# Reading a minibinder interface on a RelE/ParE toxin

The surface this binder covers is mostly helical, with a short stretch of strand and loop along one edge, and it mixes exposed nonpolar side chains with charged ones. It belongs to a bacterial RelE/ParE family toxin from a type II toxin-antitoxin system. All structures and binding effects here are computed, and only experiments could confirm them.

Target sequence: MTGKKKAGRSLDILWSDRAKDDLAAIGDYIAADNPRAAMQWVDKLISDIERAAAMPLAGRIVPEYADRRDIREVFRRTYRIVYRVRDEAIEVLTIFEGHRVFPEEAIDREK

Starting binder, 85 residues: EEEFDEEDLFDEDDDEEEEEEEEGGGSAEDDLRILYKTFMKLMRRVLRRARKNGPPINDSSVKTRIEILIELFVRLKRPLLRRLQ

Computed backbone of the complex, before any changes:
């Protein structure tokens, strides 16, 4: 399998509806305490996703789905950012705090 | 506790160096002012990166980032506005 691409062009980023909702909910939670921190955190998390699009296979294979080499994750502090690698895109599936139960329905969103 | 180096956050768009001053109150007005300043700063940075170097990402990613930040800003200001009235 030769799914590894050379650096120089980032893949497109597709956002599932769940991932957008996850991001918004996390932002709301942080903003109850610190609105500035919420905006900055969301911006940094999006930057993490953009970096993943530039190097899709650098993300860790998700341990809960170790036989799925196309399901990867990167981390921001205690948050897990889970995405699927596709031919020309990464698809952000879910974003959640790592102590929570893995949201399996986010992965079940297969075509 | 890990403050990562902010090279990407410190582009040449650093014309407005402002010392962060806590005004000593958690008033809704102060929170709203901070939210607005933060949103405008982030938006300027996103647009500058899209123009200056061409992002390592395509235009749809820039559009999505802008849309998400706008949506978050709208959601966060709503409860603050309610506290003002």

At the outset, the binder's second helix lies against target Pro35, Arg36, Met39 and Asp43. Its third helix runs from target Trp15 across Leu23 and Val42 to Ala31. Every substitution below is in the binder, and each candidate is built on and compared with the current lead, initially this starting design.

## Leucine 35 to alanine, leucine 42 to valine

Following these substitutions, the binder is predicted to hold the target less tightly. Both leucines rest on target Met39, with Leu35 also touching Pro35 and Leu42 touching Asp43. The candidate has no reliable pose, plausibly because the shorter side chains leave Met39 poorly covered. The starting design stays.

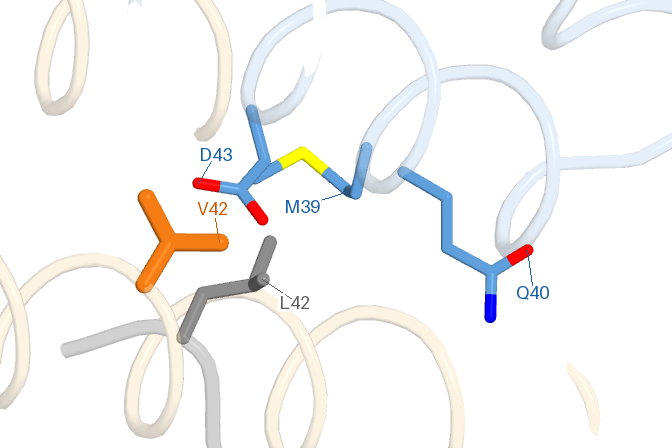
Leucine 42 to valine near target Met39, Gln40 and Asp43, with the old side chain gray, the new one orange and target residues blue. Dashes in these pictures mark polar contacts in a single prediction; a bond that most other predictions lack is treated as absent in the text.

## Proline 56 to isoleucine

As far as predicted binding goes, this substitution is beneficial, and it becomes the current lead. The loop proline only grazes target Ser10, and isoleucine makes no lasting contact. However, the pose shifts and binder Leu69 settles against target Asp43. The benefit may be indirect, since removing proline's ring frees the loop backbone.

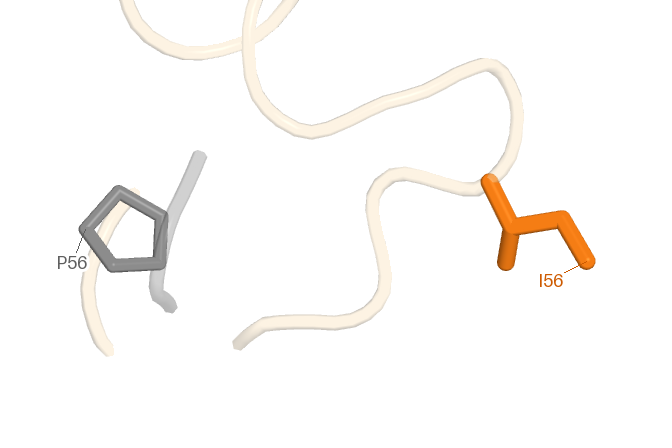
Proline 56 to isoleucine, with the old binder overlaid on the new pose and no target residue close enough to draw.

## Glutamate 17 to aspartate, phenylalanine 39 to tyrosine, threonine 64 to isoleucine

One would expect this candidate to bind far more weakly than the current lead, so it is dropped. Glu17 merely brushes target Gln40, whereas Phe39 sits on target Met39 and Thr64 on target Trp15. That makes the latter two likelier causes, but no dependable pose remains to separate them.

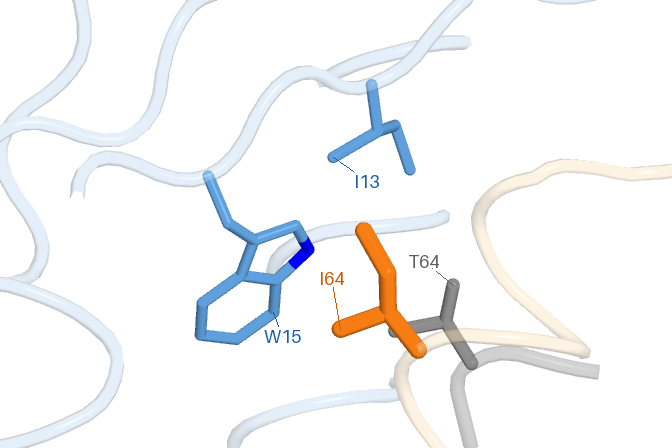
Threonine 64 to isoleucine near target Ile13 and Trp15.

## Arginine 49 to tyrosine, threonine 64 to tyrosine

Our model suggests that this pair severely hinders recognition of the target. Tyrosine cannot reproduce the salt bridge from Arg49 to target Glu50, and it may crowd target Trp15 where the small Thr64 fits. Either could explain why no convincing pose emerges, and neither is kept.

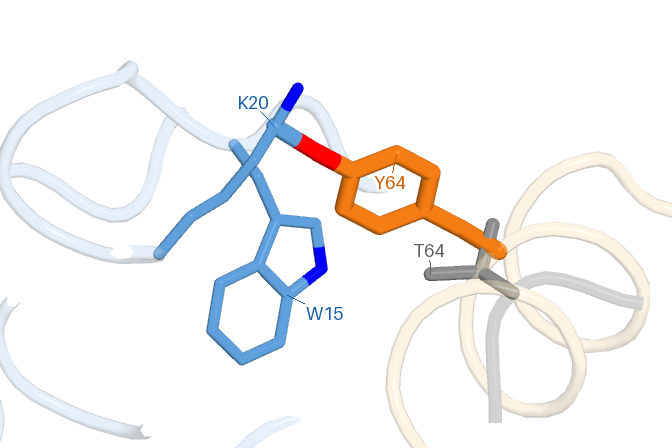
Threonine 64 to tyrosine near target Trp15 and Lys20.

## Glutamate 18 to aspartate, arginine 75 to alanine

Incorporating these substitutions is expected to reduce affinity sharply. Glu18 has only a glancing contact with target Arg36, but Arg75 forms a salt bridge with target Asp28 that alanine cannot make. The candidate lacks a trustworthy pose and is set aside.

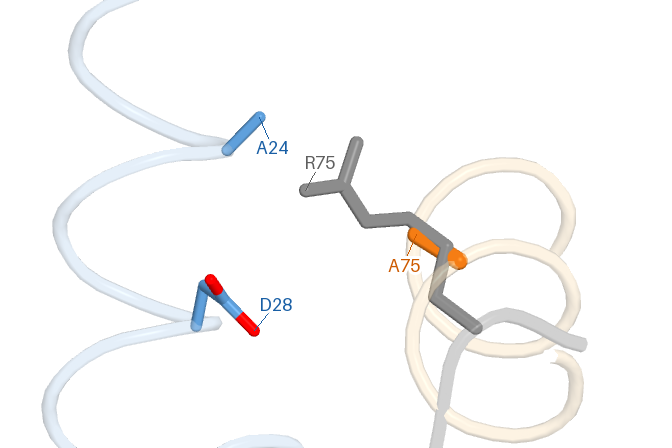
Arginine 75 to alanine near target Ala24 and Asp28.

## Aspartate 15 to phenylalanine, glutamate 18 to aspartate, arginine 45 to lysine

With these three substitutions, the binder should hold the target about as tightly as the current lead, which stays. Position 15 remains off the interface, and Asp18 still skims target Arg36. Lys45 turns a faint contact with target Asp43 into a salt bridge, without net benefit. Since Asp18 is tolerated here, losing Arg75 probably caused the previous drop.

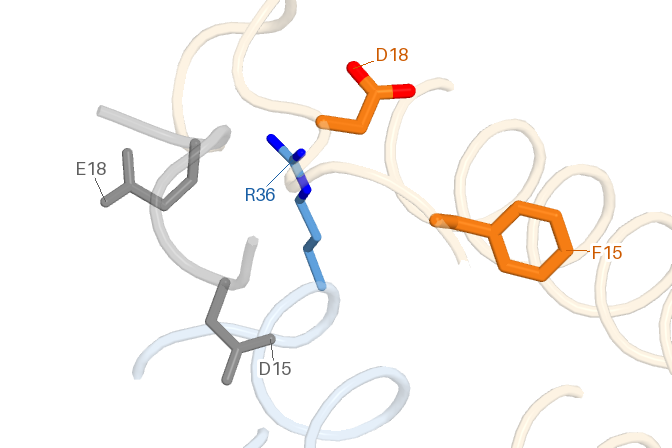
Glutamate 18 to aspartate and aspartate 15 to phenylalanine, with target Arg36 and the old binder overlaid on the new pose.

## Aspartate 31 to glutamate, isoleucine 34 to leucine

For modelled binding, this pair is beneficial, and both substitutions carry forward. Position 31 has no stable target contact before or after. Leu34 lies against target Arg36 as isoleucine did, and binder Leu35 now joins it. Arginine's long hydrocarbon stem can accept nonpolar packing, so better coverage there may explain the gain.

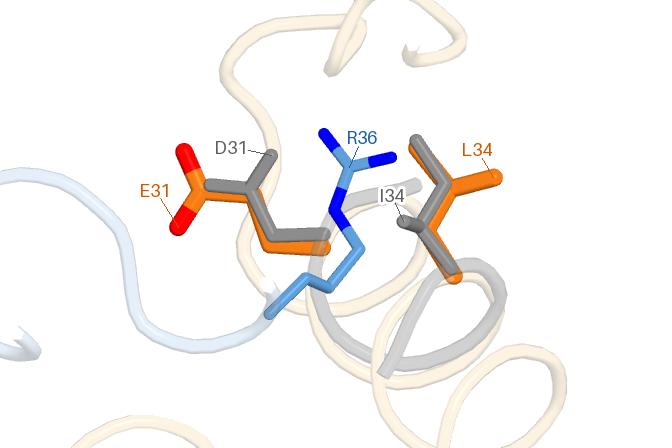
Isoleucine 34 to leucine and aspartate 31 to glutamate near target Arg36.

## Arginine 65 to histidine, leucine 76 to isoleucine

One would expect this candidate to bind more tightly, and it takes over as the current lead. Arg65 makes salt bridges to target Asp43 and Glu50, a hydrogen bond to Ser47 and a contact with Ile46. His65 instead hydrogen bonds to Trp15 and Glu50 and nestles against both, as well as Ile46.

Ile76 keeps target Ala31 and Pro35 and adds Met39. As the pose moves, binder Arg49 gains a salt bridge to Glu50. A compact polar ring may suit this partly nonpolar site, though the two substitutions cannot be credited separately.

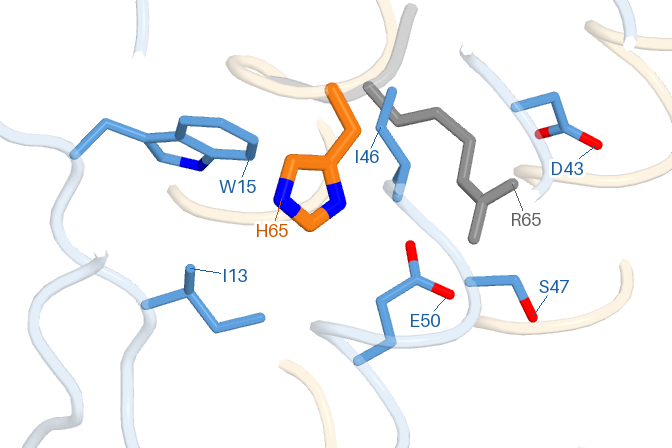
Arginine 65 to histidine among target Trp15, Asp43, Ile46, Ser47 and Glu50.

## Alanine 28 to isoleucine

Our model suggests that this substitution hardly affects recognition. Neither side chain engages the target, so the extra nonpolar bulk has no partner there. Binder Ile76 slips off target Met39 at no evident cost, and alanine stays.

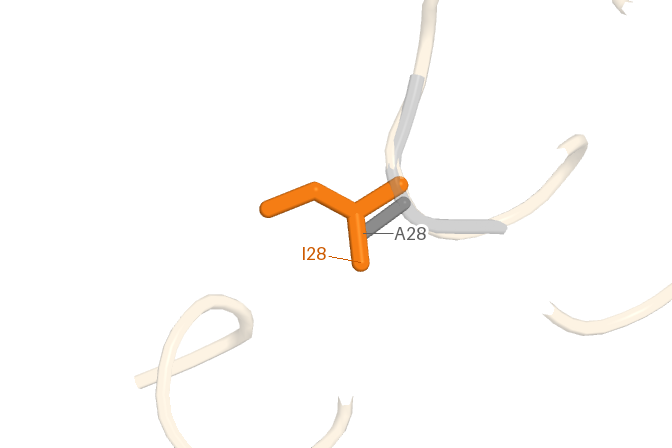
Alanine 28 to isoleucine, with no target residue near enough to show.

## Glutamate 7 to aspartate, glutamate 17 to aspartate

Incorporating this pair is predicted to leave affinity about the same. Both positions keep their charge and make no persistent target contact. The contact between binder Ile76 and target Met39 lapses again, and the current lead is unchanged.

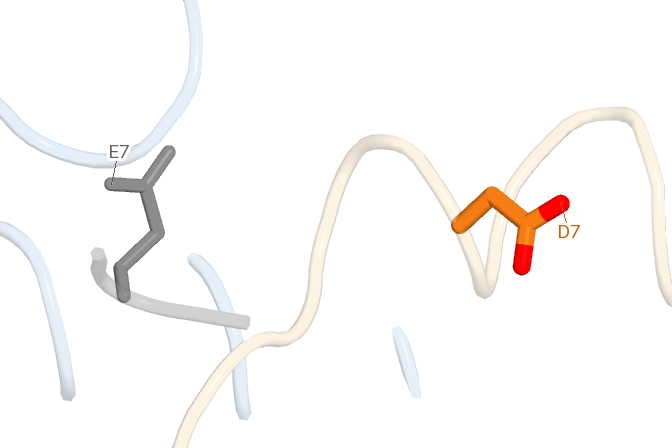
Glutamate 7 to aspartate, with the old binder overlaid on the new pose and no target residue within drawing range.

## Glutamate 17 to aspartate, threonine 38 to valine, proline 55 to arginine

Following these substitutions, the binder is predicted to grip the target more tightly, and all three are kept. Thr38 touches target Arg36, Met39 and Gln40, while the similarly sized, nonpolar Val38 touches only Arg36. Pro55 grazes target Arg9, whereas Arg55 hydrogen bonds to Ser10.

In the shifted pose, binder Glu31 forms a salt bridge with Arg36, and binder Leu69 reaches Met39 as Leu35 leaves it. Asp17 still has no steady partner, so the gain probably comes from position 38, position 55 or both.

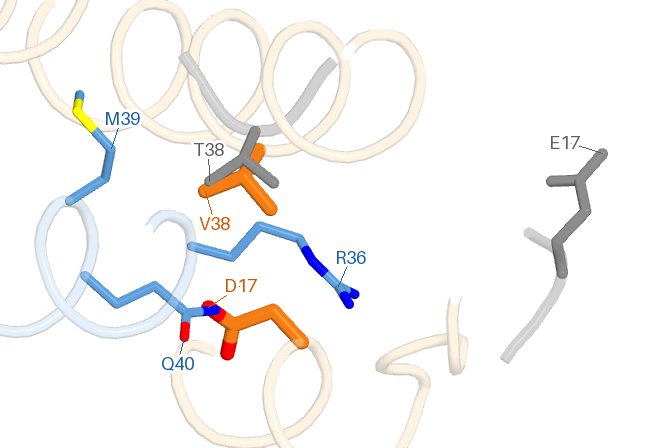
Threonine 38 to valine and glutamate 17 to aspartate, with target Arg36, Met39 and Gln40.

## Proline 79 to methionine

As far as computed binding goes, this substitution is neutral. Methionine reaches target Ala31, which proline does not, and a shift in pose lets binder Asn58 hydrogen bond to target Asp12. These peripheral additions apparently contribute little, and proline is retained.

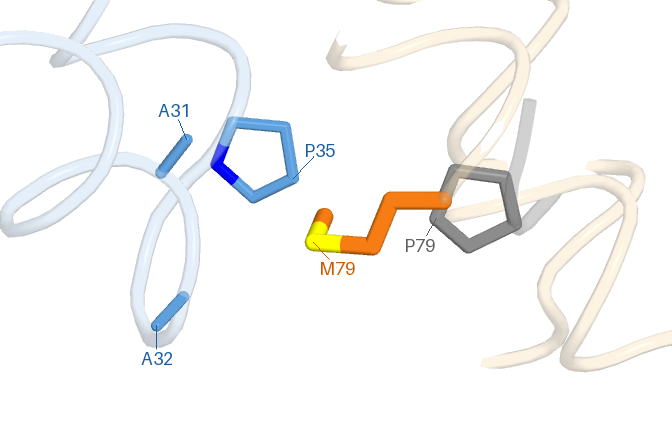
Proline 79 to methionine near target Ala31, Ala32 and Pro35.

## Leucine 72 to aspartate

One would expect this candidate to bind far more weakly, and it is discarded. Leu72 fills a nonpolar patch formed by target Gly27, Met39 and Val42. Aspartate leaves no reliable pose, probably because it removes that packing and would bury a charge with no partner to offset the loss of water.

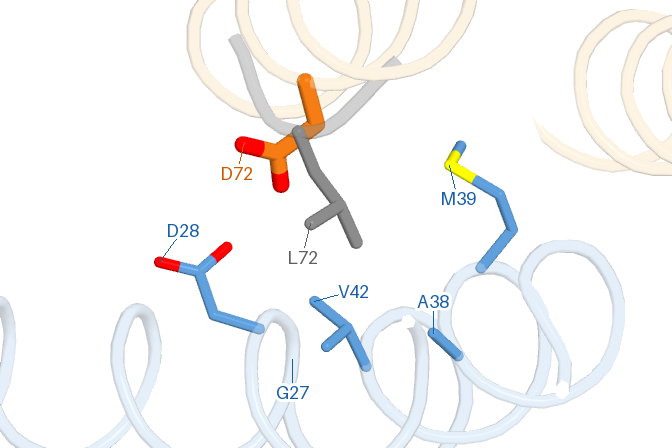
Leucine 72 to aspartate, overlaid on the earlier pose, near target Gly27, Asp28, Met39 and Val42.

## Leucine 34 to arginine, valine 38 to methionine

Our model suggests that this pair hinders recognition, so the current lead stays. Both original residues lean on target Arg36. Arg34 still does, but brings a like charge close to it, while Met38 extends to Met39 and Gln40. The binder shifts, pulling its Leu42 off Met39 and its Thr64 off target Trp15. Repulsion, extra bulk or both could be responsible.

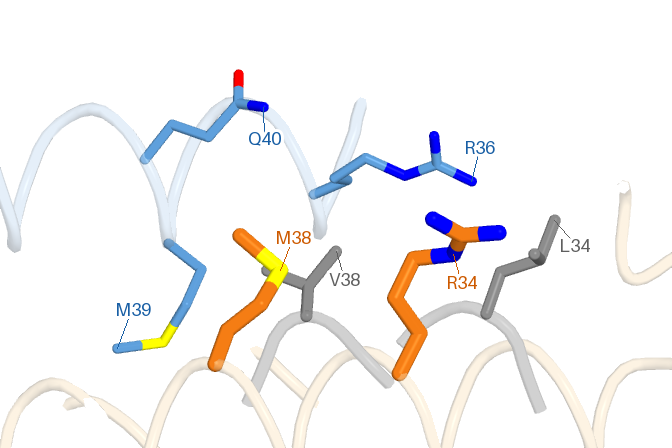
Valine 38 to methionine and leucine 34 to arginine near target Arg36, Met39 and Gln40.

## Isoleucine 68 to tryptophan

Incorporating tryptophan here is expected to reduce affinity, and isoleucine stays. Ile68 fits among target Trp15, Leu23 and Ile46. Trp68 keeps Trp15 but trades the other two for Lys20, and binder Leu35 and Val38 come away from target Arg36. The ring seems too large for this site.

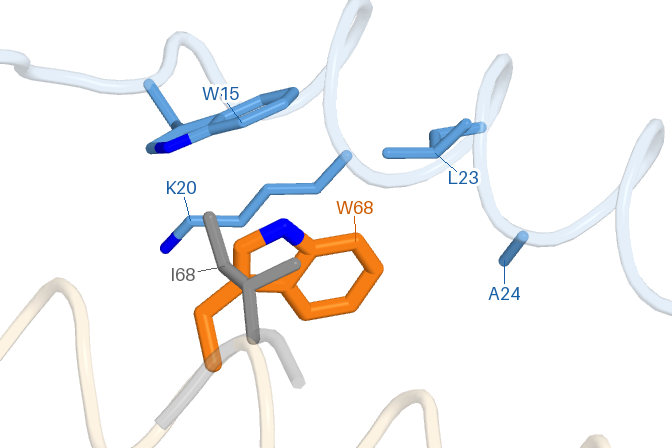
Isoleucine 68 to tryptophan near target Trp15, Lys20, Leu23 and Ala24, with the old binder overlaid on the new pose.

## Glutamate 23 to aspartate, arginine 33 to glutamate

After these substitutions, the binder should bind about as tightly as the current lead, and neither is adopted. Position 23 loses only a fleeting contact with target Arg36. Position 33 has no regular target partner, which probably explains why reversing its charge matters so little.

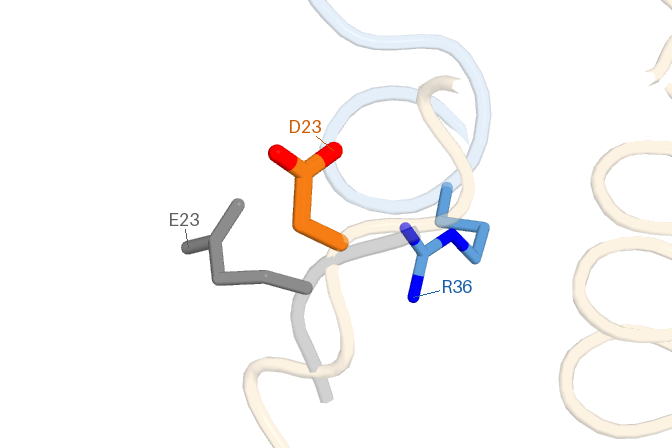
Glutamate 23 to aspartate near target Arg36.

## Leucine 35 to tyrosine, arginine 49 to asparagine

For predicted binding, this pair is strongly detrimental and is not kept. Tyr35 touches target Pro35 and Arg36 just as leucine does, and position 49 is marginal near target Glu50 with either residue. The pose shifts, though, separating binder Glu31 from Arg36 and binder Leu69 from target Met39. The bulkier ring may displace the helix, but the lost positive charge could also contribute.

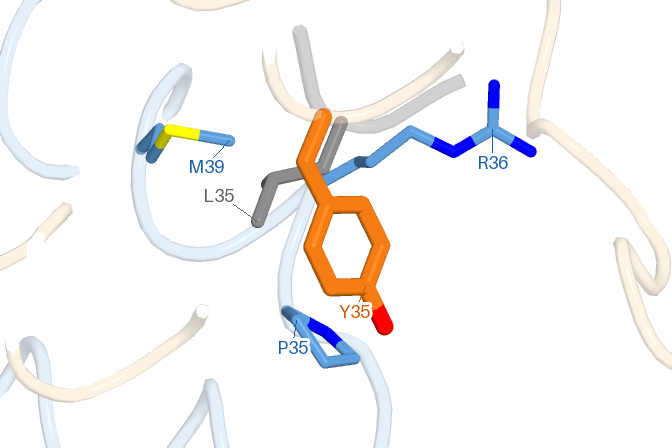
Leucine 35 to tyrosine near target Pro35, Arg36 and Met39.

## Glutamate 21 to aspartate, valine 38 to arginine

One would expect this candidate to bind much more weakly, so the current lead stands. Position 21 skims target Arg36 either way. Arg38 abandons valine's contact with Arg36 for a salt bridge to target Asp43. In the altered pose, binder Glu31 loses Arg36 and binder Leu42 loses target Met39, so the new ion pair seems a poor trade.

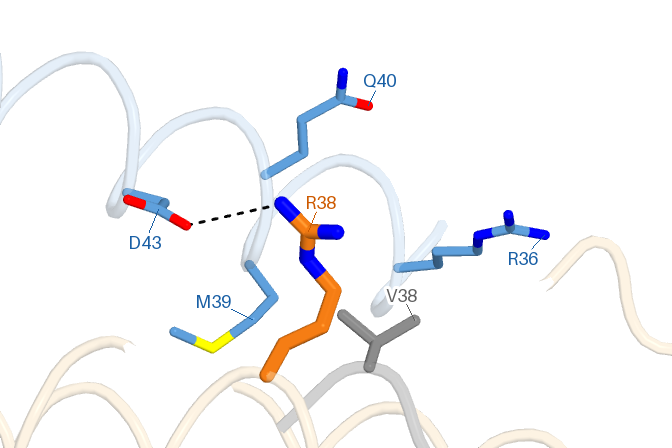
Valine 38 to arginine near target Arg36, Met39, Gln40 and Asp43.

## Phenylalanine 10 to glutamate, phenylalanine 39 to tyrosine, asparagine 53 to histidine

Our model suggests that this combination greatly hinders recognition, and it is dropped. Position 10 stays clear of the target, His53 just reaches target Ser10, and Tyr39 keeps phenylalanine's contact with target Met39. The pose shifts, but these contacts do not explain the loss. Tyr39 has now appeared in two much poorer candidates, hinting that its hydroxyl is unwelcome, though it is never tested alone.

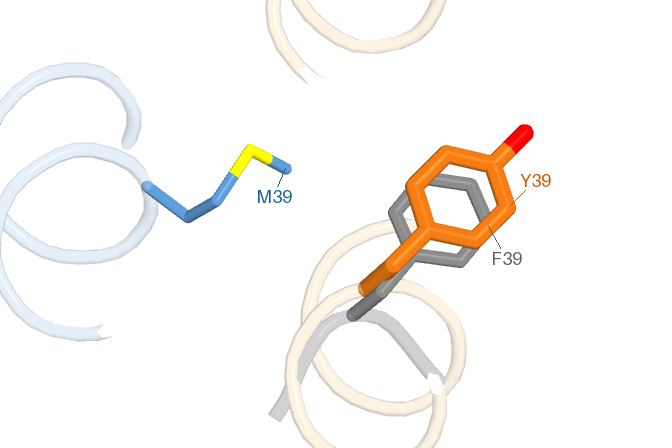
Phenylalanine 39 to tyrosine beside target Met39.

## What this target wants from a binder

The best design carries Asp17, Glu31, Leu34, Val38, Arg55, Ile56, His65 and Ile76. It is predicted to bind far better than the starting design, with a confidently modelled interface.

Final binder: EEEFDEEDLFDEDDDEDEEEEEEGGGSAEDELRLLYKVFMKLMRRVLRRARKNGRIINDSSVKTHIEILIELFVRIKRPLLRRLQ

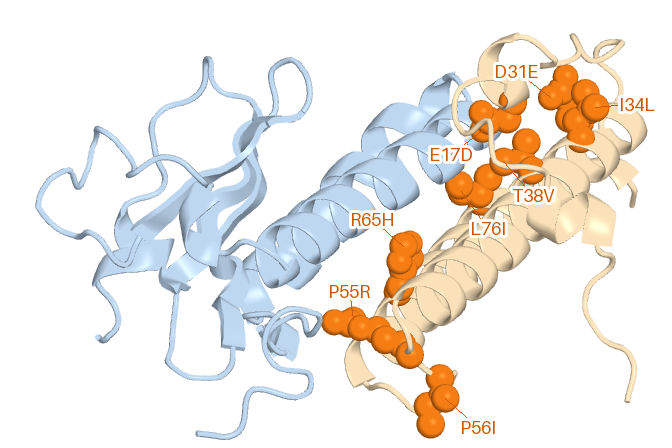
The final complex, with the target pale blue, the binder pale orange and side chains that differ from the start shown as orange spheres.

The predictions favor a closely fitted nonpolar core. Binder Phe39, Leu42, Leu69, Leu72, Phe73 and Ile76 surround target Met39, while binder Ile68 covers target Trp15, Leu23 and Ile46. The clearest evidence comes from single substitutions, which argue against a negative charge at position 72 and a large ring at position 68.

Around target Arg36, the predictions favor modest aliphatic side chains at binder positions 34, 35 and 38, with Glu31 supplying the opposite charge. Elsewhere they favor binder Arg75 opposite target Asp28, a small Thr64 against target Trp15, and His65 hydrogen bonding to target Asp43 and Glu50. In the binder's loop, Ile56 improves on proline, and Arg55 reaches target Ser10.

Evidence from combined substitutions is less certain, but it cautions against shrinking Leu35 and Leu42 together, placing arginine at 34 or 38, and placing tyrosine at 35, 39 or 64. An added contact offers little predicted benefit at the rim, and tends to be a poor bargain when it disturbs the packing on Met39 and Arg36.